Interviewer: The binder covers a mostly helical surface near the C-terminal end of our target sequence, from Hydra vulgaris histone-lysine N-methyltransferase ash1-like isoform X1.

The target is: MYNKVRSISKQMTSVEDSKYGKALVATSHIKAGEEILTLNGEIVTEPSVYSVQISENEHVNTDGNLRFANHKCRSANAAFDFTTVPWVLKAVRNIEPNEFISFDYNTTEYKISSTFDCICDSNECRGKALGFHYLSDDEKADMVAKGLCSPALQKLFLNEK

The starting 63-residue minibinder is: NLEGYEQRKRPVLDIIREMAREAREAGGTDEDWKKALDSPLFKALMKVFNITLELIEEELAAQ

Computed backbone of the complex, before any changes:
């Protein structure tokens, strides 16, 4: 399924160099709700630098521009739609040209072994990107109810009982 | 969306119903499975999905 390309024909992104390395950048206006990029790549059993977790033991080792979507917890402008196969990264608000495109890695990753500092500009920033597991039970439950985390994370959360 | 919400709620209700069924089949009381729901995980999930003890009793009675 994730090896099968679901094409988004409109070209809306590029990869640019930044002071933090390569970053995914909008090249046009992207409307809230618009599909940006499809989660494509080889399914692997060990996480990698560009992987996105899809189950307890499976990850998509992403290819293409999606590799360079960086993490933001509170100020992310995109999120995965988990109701499609493959999952699709969608804008959660209007995105301007030259804006960096980001999503909250806590919505897909249960535990992040190589943790890093979040670059949100919000005073509500979580600080470090640790993974869904380390969020409070109240926040985890809220994300599950609102569909803001993957079905894999819901299953993993329920297994914590 | 509402259909997604109900789909995400169903597994939580199913787990609680099975806990209650297993407790009853083992000869336990309703106090045993209700105490298990006093965990932070179940409190949080029951809160966000508006799962009450009344709803759980309805699920058990529908068997």

How do they meet?

Designer: Binder helices 1 and 3 lie across a nonpolar patch of the target, including A141, V144, A145, F157 and L158, with charged residues at its edges. Every structure and outcome here is computed rather than measured, with binding predicted from a model's assessment of the interface.

Interviewer: What does the binder swap D32->H do?

Designer: D32, in helix 2, has no lasting contact with the target. The candidate ranks about the same, so the starting design remains the current lead. Histidine also stays clear of the interface.

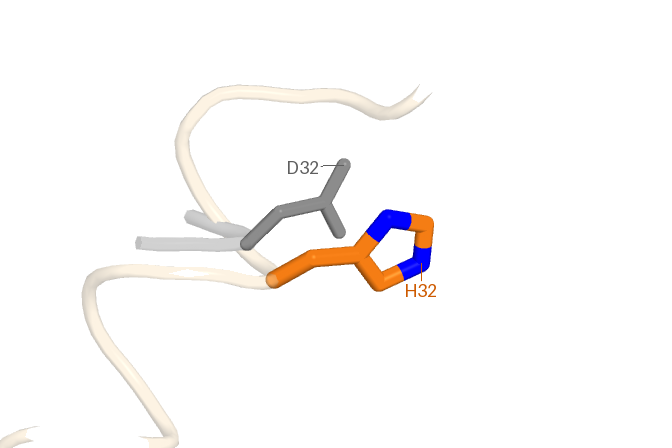
D32->H, with no target residue near enough to draw; close-ups show old side chains in gray, new ones in orange and target residues in blue. Only one of the repeated predictions is pictured each time, with dashes for its possible hydrogen bonds; the description keeps to bonds found in a majority of the models.

Interviewer: And F49->D, in helix 3?

Designer: F49 rests against the target's V144 and A145. Predicted affinity decreases sharply, and the binder cannot be placed reliably. Burying a charge against those nonpolar side chains is probably costly.

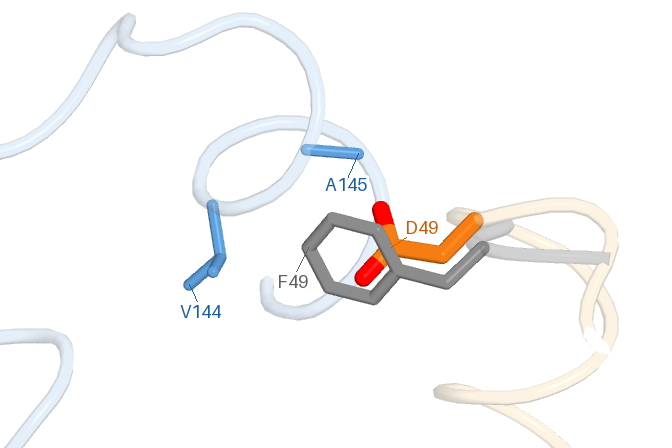
F49->D, overlaid on the earlier pose beside target V144 and A145.

Interviewer: What about L41->R with V48->L?

Designer: Both are in helix 3, where L41 touches target F157, E160 and K161, and V48 touches A141 and A145. The pair ranks better and becomes the current lead. R41 hydrogen-bonds to the target backbone at F157, L158 and E160, and through its own backbone to D137. L48 adds target D142, while binder I15 and F42 lose K161 and A44 loses D137. Arginine plausibly suits the exposed carbonyls at a helix end, but neither swap is isolated.

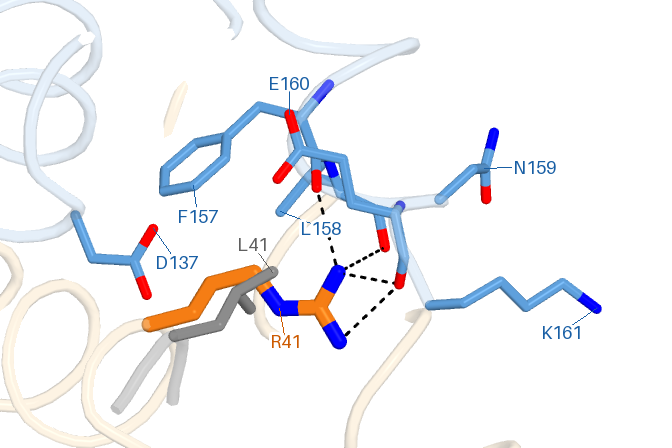
L41->R among target D137 and F157 through K161.

Interviewer: How does Y5->W with L48->V fare?

Designer: Y5, in helix 1, only grazes target A145, while L48 meets A141, D142 and A145. The modelled interaction gets much stronger, and both swaps carry forward. W5 settles against A145, V48 keeps A141 and A145, and binder A44 regains target D137. The larger ring may cover A145 better, though restoring valine could also contribute.

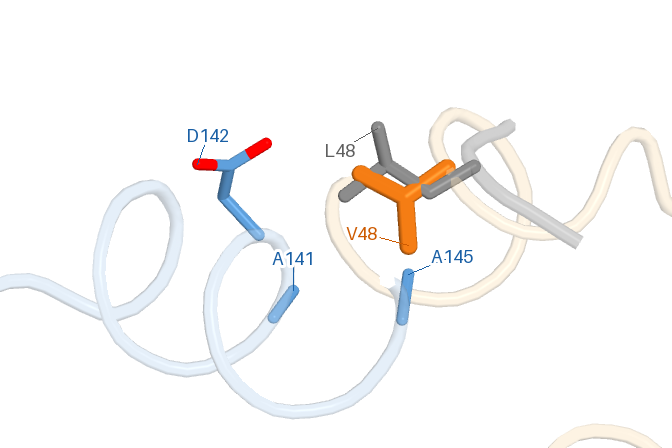
L48->V beside target A141, D142 and A145.

Interviewer: Suppose I15->L comes with A44->R?

Designer: I15, in helix 1, contacts target L158, and A44, in helix 3, contacts D137. This candidate comes out far behind in the prediction. L15 keeps L158, and R44 keeps D137 while adding a salt bridge to target D138, so the contacts don't explain the drop.

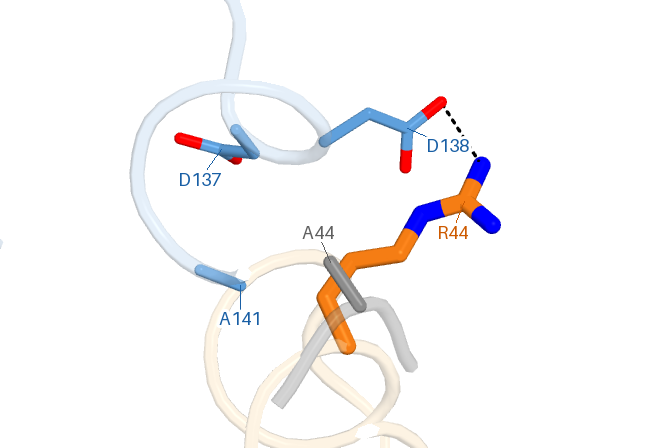
A44->R beside target D137, D138 and A141.

Interviewer: What happens with V48->W and F49->Y?

Designer: V48 covers target A141 and A145, and F49 covers V144 and A145. The result ranks far worse, with no dependable binding arrangement. Tryptophan may be too bulky, or tyrosine's hydroxyl may be buried without a partner.

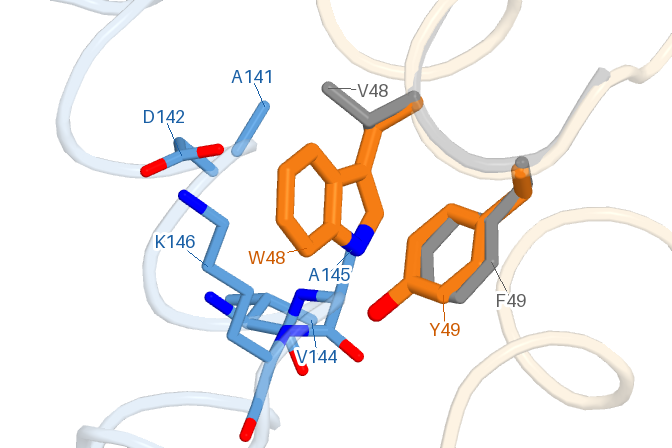
V48->W and F49->Y, overlaid on the earlier pose near target A141, V144 and A145.

Interviewer: And R8->M together with V48->I?

Designer: From helix 1, R8 hydrogen-bonds to the target backbone at V144 and A145 and touches G147 and Q154. V48 sits on A141 and A145. Predicted affinity decreases steeply, leaving the binder's position uncertain. Methionine cannot donate those hydrogen bonds, a likely cause, although isoleucine's extra bulk may matter.

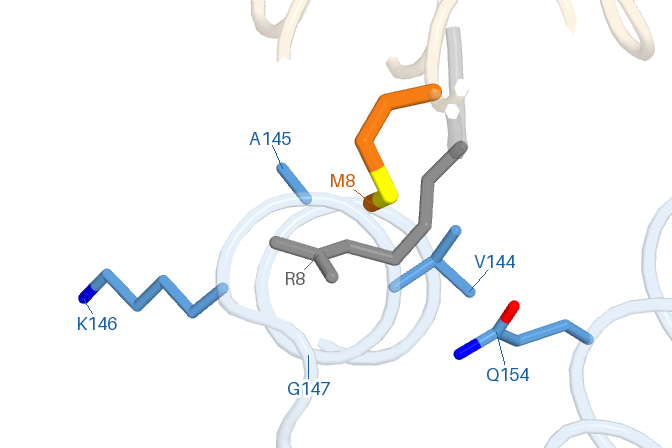
R8->M near target V144, A145, G147 and Q154.

Interviewer: What does V48->P do?

Designer: It replaces the valine lying on target A141 and A145, and the candidate ranks worse. Proline touches both alanines too, so the cost may lie in the binder's helix, where proline cannot donate a backbone hydrogen bond.

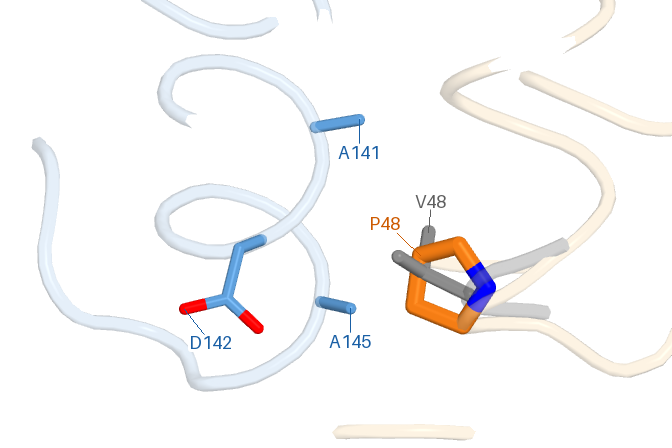
V48->P beside target A141, D142 and A145.

Interviewer: How about R8->K with F49->L?

Designer: Both original residues engage target V144 and A145, R8 by hydrogen bonding and F49 by packing. The modelled interaction gets much weaker, and no clear placement emerges. Lysine keeps the charge but lacks arginine's reach and forked tip, while leucine offers less surface than phenylalanine. Either could be responsible.

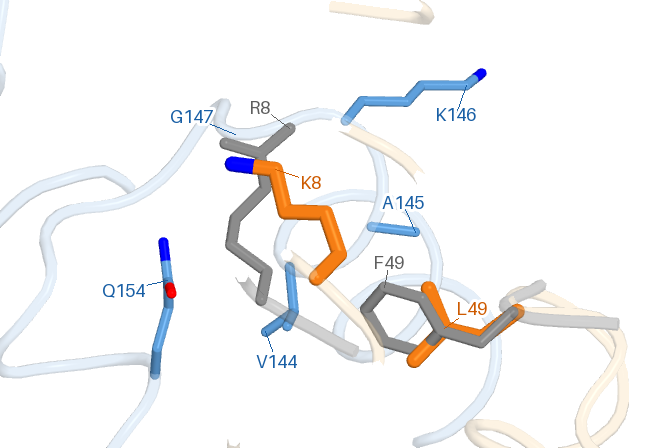
R8->K and F49->L near target V144, A145, G147 and Q154.

Interviewer: And R8->A with L45->M?

Designer: R8 bonds to that same stretch of backbone, and L45, in helix 3, nestles against target A141, F157 and L158. In the prediction, the pair falls far behind, without a trustworthy pose. Alanine removes the side-chain hydrogen bonds, which probably hurts, but methionine's share is unknown.

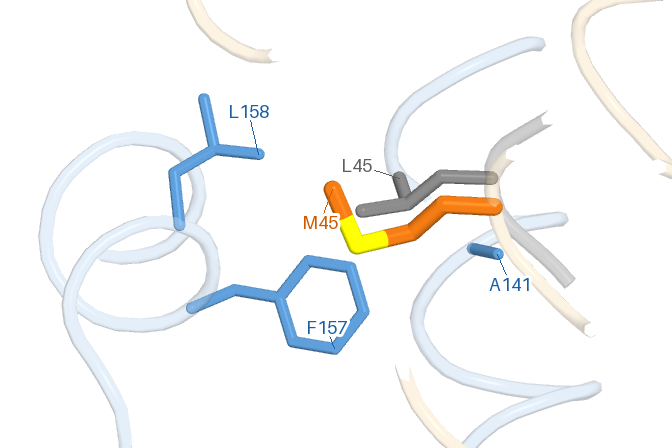
L45->M beside target A141, F157 and L158.

Interviewer: What about I15->L alone?

Designer: I15 leans on target L158. Predicted affinity increases, making this the current lead. Leucine touches the same residue, so a closer fit or its greater preference for helices may explain the gain. This also points to A44->R as the liability in the earlier pairing.

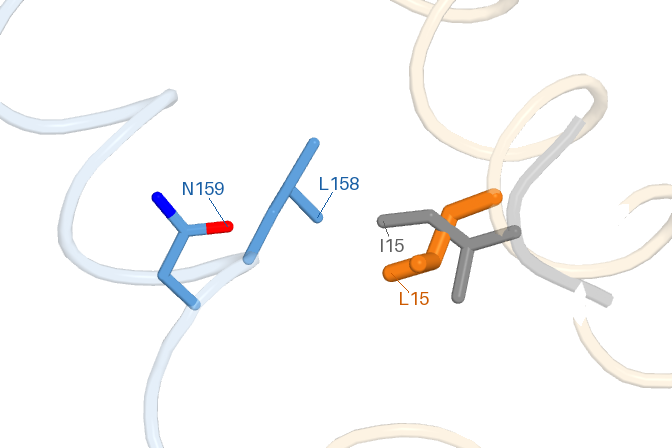
I15->L beside target L158 and N159.

Interviewer: What comes of L55->K?

Designer: L55, in helix 4, makes no consistent target contact. The ranking is essentially unchanged, and the swap is not kept. Lysine finds no steady partner on the target either.

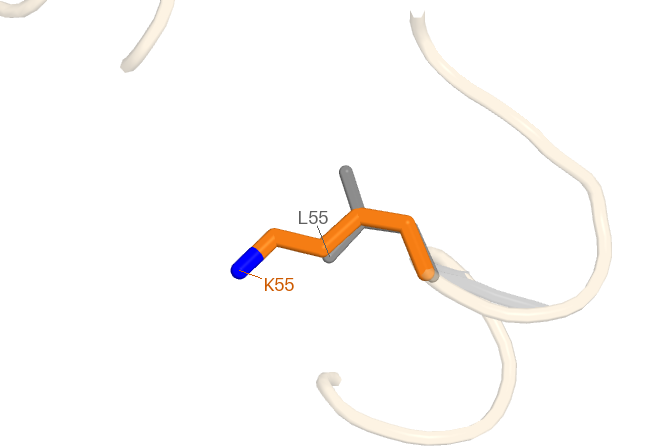
L55->K, with no target residue close enough to show.

Interviewer: And A44->R combined with L45->Y?

Designer: A44 meets target D137, and in the current lead L45 meets A141 and F157. The candidate ranks far worse, and its docking is unresolved. Both replacements are larger and may crowd helix 3 away from the target.

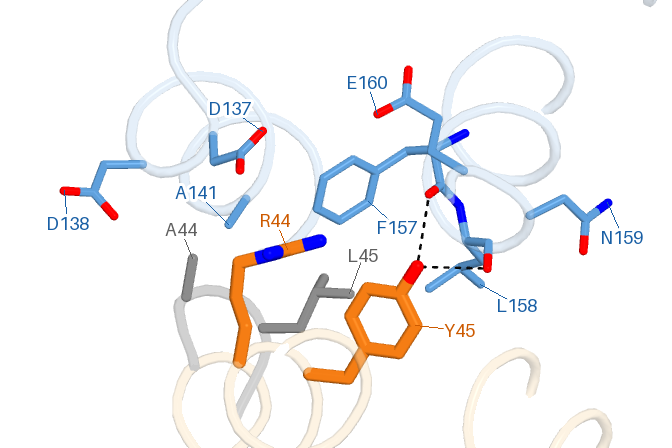
A44->R and L45->Y near target D137, D138, A141 and F157.

Interviewer: How does F49->K compare?

Designer: It removes the ring lying over target V144 and A145. There is a large decrease in predicted affinity, with no reliable pose. Both charges now fare poorly here, suggesting that this spot needs a nonpolar side chain.

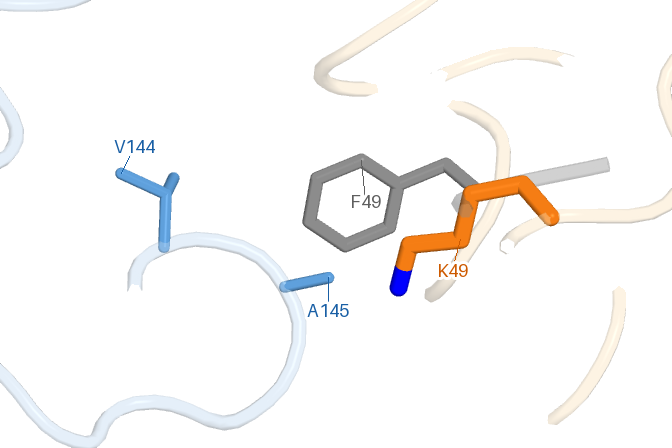
F49->K beside target V144 and A145.

Interviewer: What about N1->Q with A44->R?

Designer: N1, at the binder's tip, has no persistent target contact, while A44 touches target D137. The modelled interaction gets far weaker, and the binder's placement is doubtful. Given its earlier showing, arginine at 44 is the likelier cause.

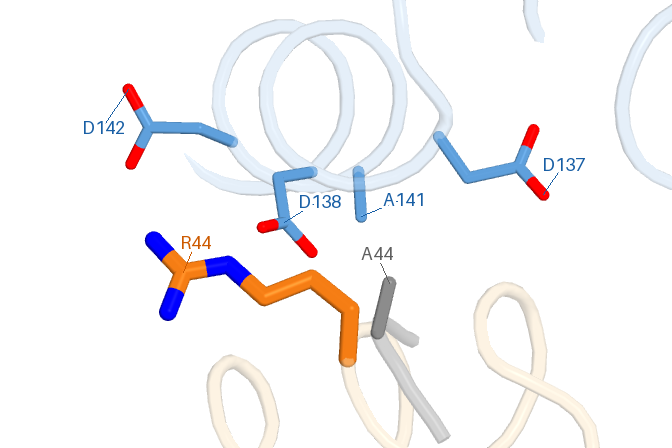
A44->R near target D137, D138, A141 and D142.

Interviewer: And R41->L with T52->L?

Designer: R41 hydrogen-bonds to the target backbone at F157, L158 and E160, whereas T52 sits in a loop off the interface. This pair comes out well behind in the prediction, with no settled arrangement. Losing those bonds is a plausible reason for so large a drop, but the starting design docks with L41, so the loop swap may matter too.

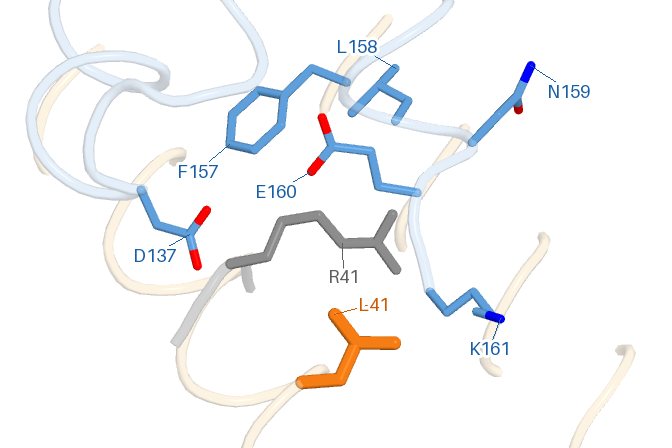
R41->L, overlaid on the earlier pose near target D137, F157, L158 and E160.

Interviewer: What do A44->R and L45->R do together?

Designer: A44 adjoins target D137, and L45 lies against A141 and F157. Predicted affinity decreases greatly, and the model offers no convincing complex. Besides the suspect bulk at 44, R45 would put a charge into a nonpolar contact.

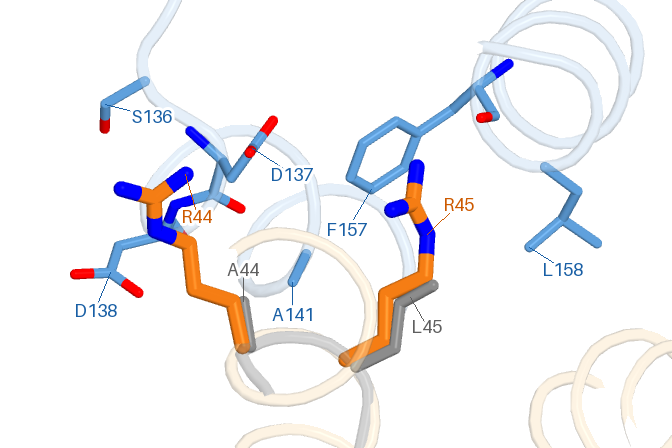
A44->R and L45->R, overlaid on the earlier pose near target D137, D138, A141 and F157.

Interviewer: And A62->Q?

Designer: A62, in helix 4, has no regular contact with the target. The prediction stays about level, so the current lead stands. Glutamine likewise remains off the interface.

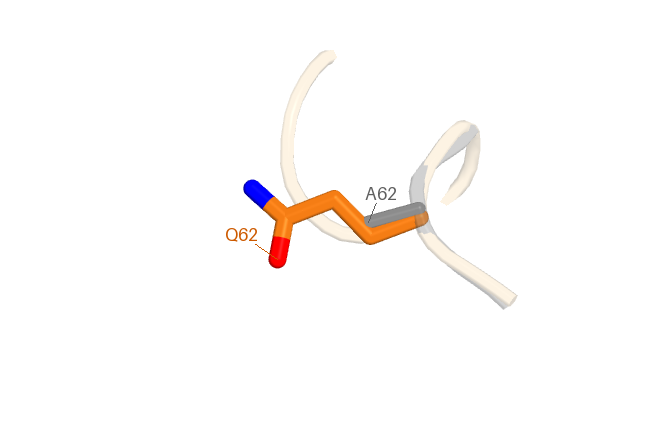
A62->Q, with no target residue within drawing range.

Interviewer: Which design ranks best overall?

Designer: The one carrying Y5->W, I15->L and L41->R, which ranks far better than the start and has a confidently predicted interface.

Its sequence is: NLEGWEQRKRPVLDLIREMAREAREAGGTDEDWKKALDSPRFKALMKVFNITLELIEEELAAQ

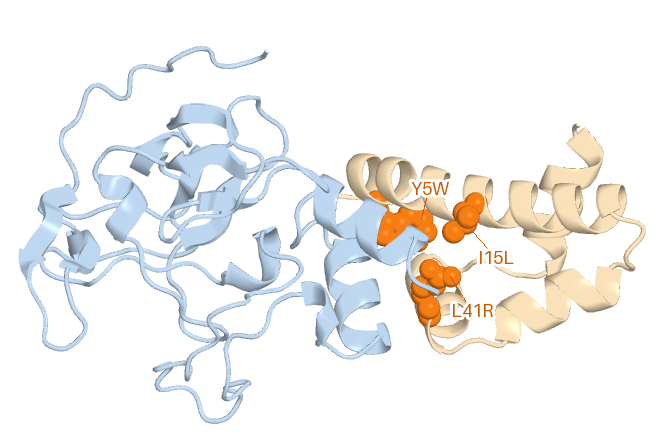
The whole final complex, with the target in pale blue, the binder in pale orange and side chains that differ from the start as orange spheres.

Interviewer: So what does this target want from a binder?

Designer: The predictions favor a closely fitted nonpolar face flanked by arginines that reach the target's backbone. On helix 1, W5 covers target A145, while V12 and L15 meet L158. On helix 3, leucine at 45, compact valine at 48 and phenylalanine at 49 together cover target A141, V144, A145 and F157. Binder R8 and R41 donate hydrogen bonds where target helices end, and P40 and the small A44 sit against target D137. The evidence for positions 5, 8, 41 and 45 comes from paired swaps, so their individual roles are less certain.

The predictions disfavor a charge at 49, proline at 48 and arginine at 44, even when it forms a salt bridge. More tentatively, they favor keeping both flanking arginines and avoiding bulky aromatics at 45 and 48.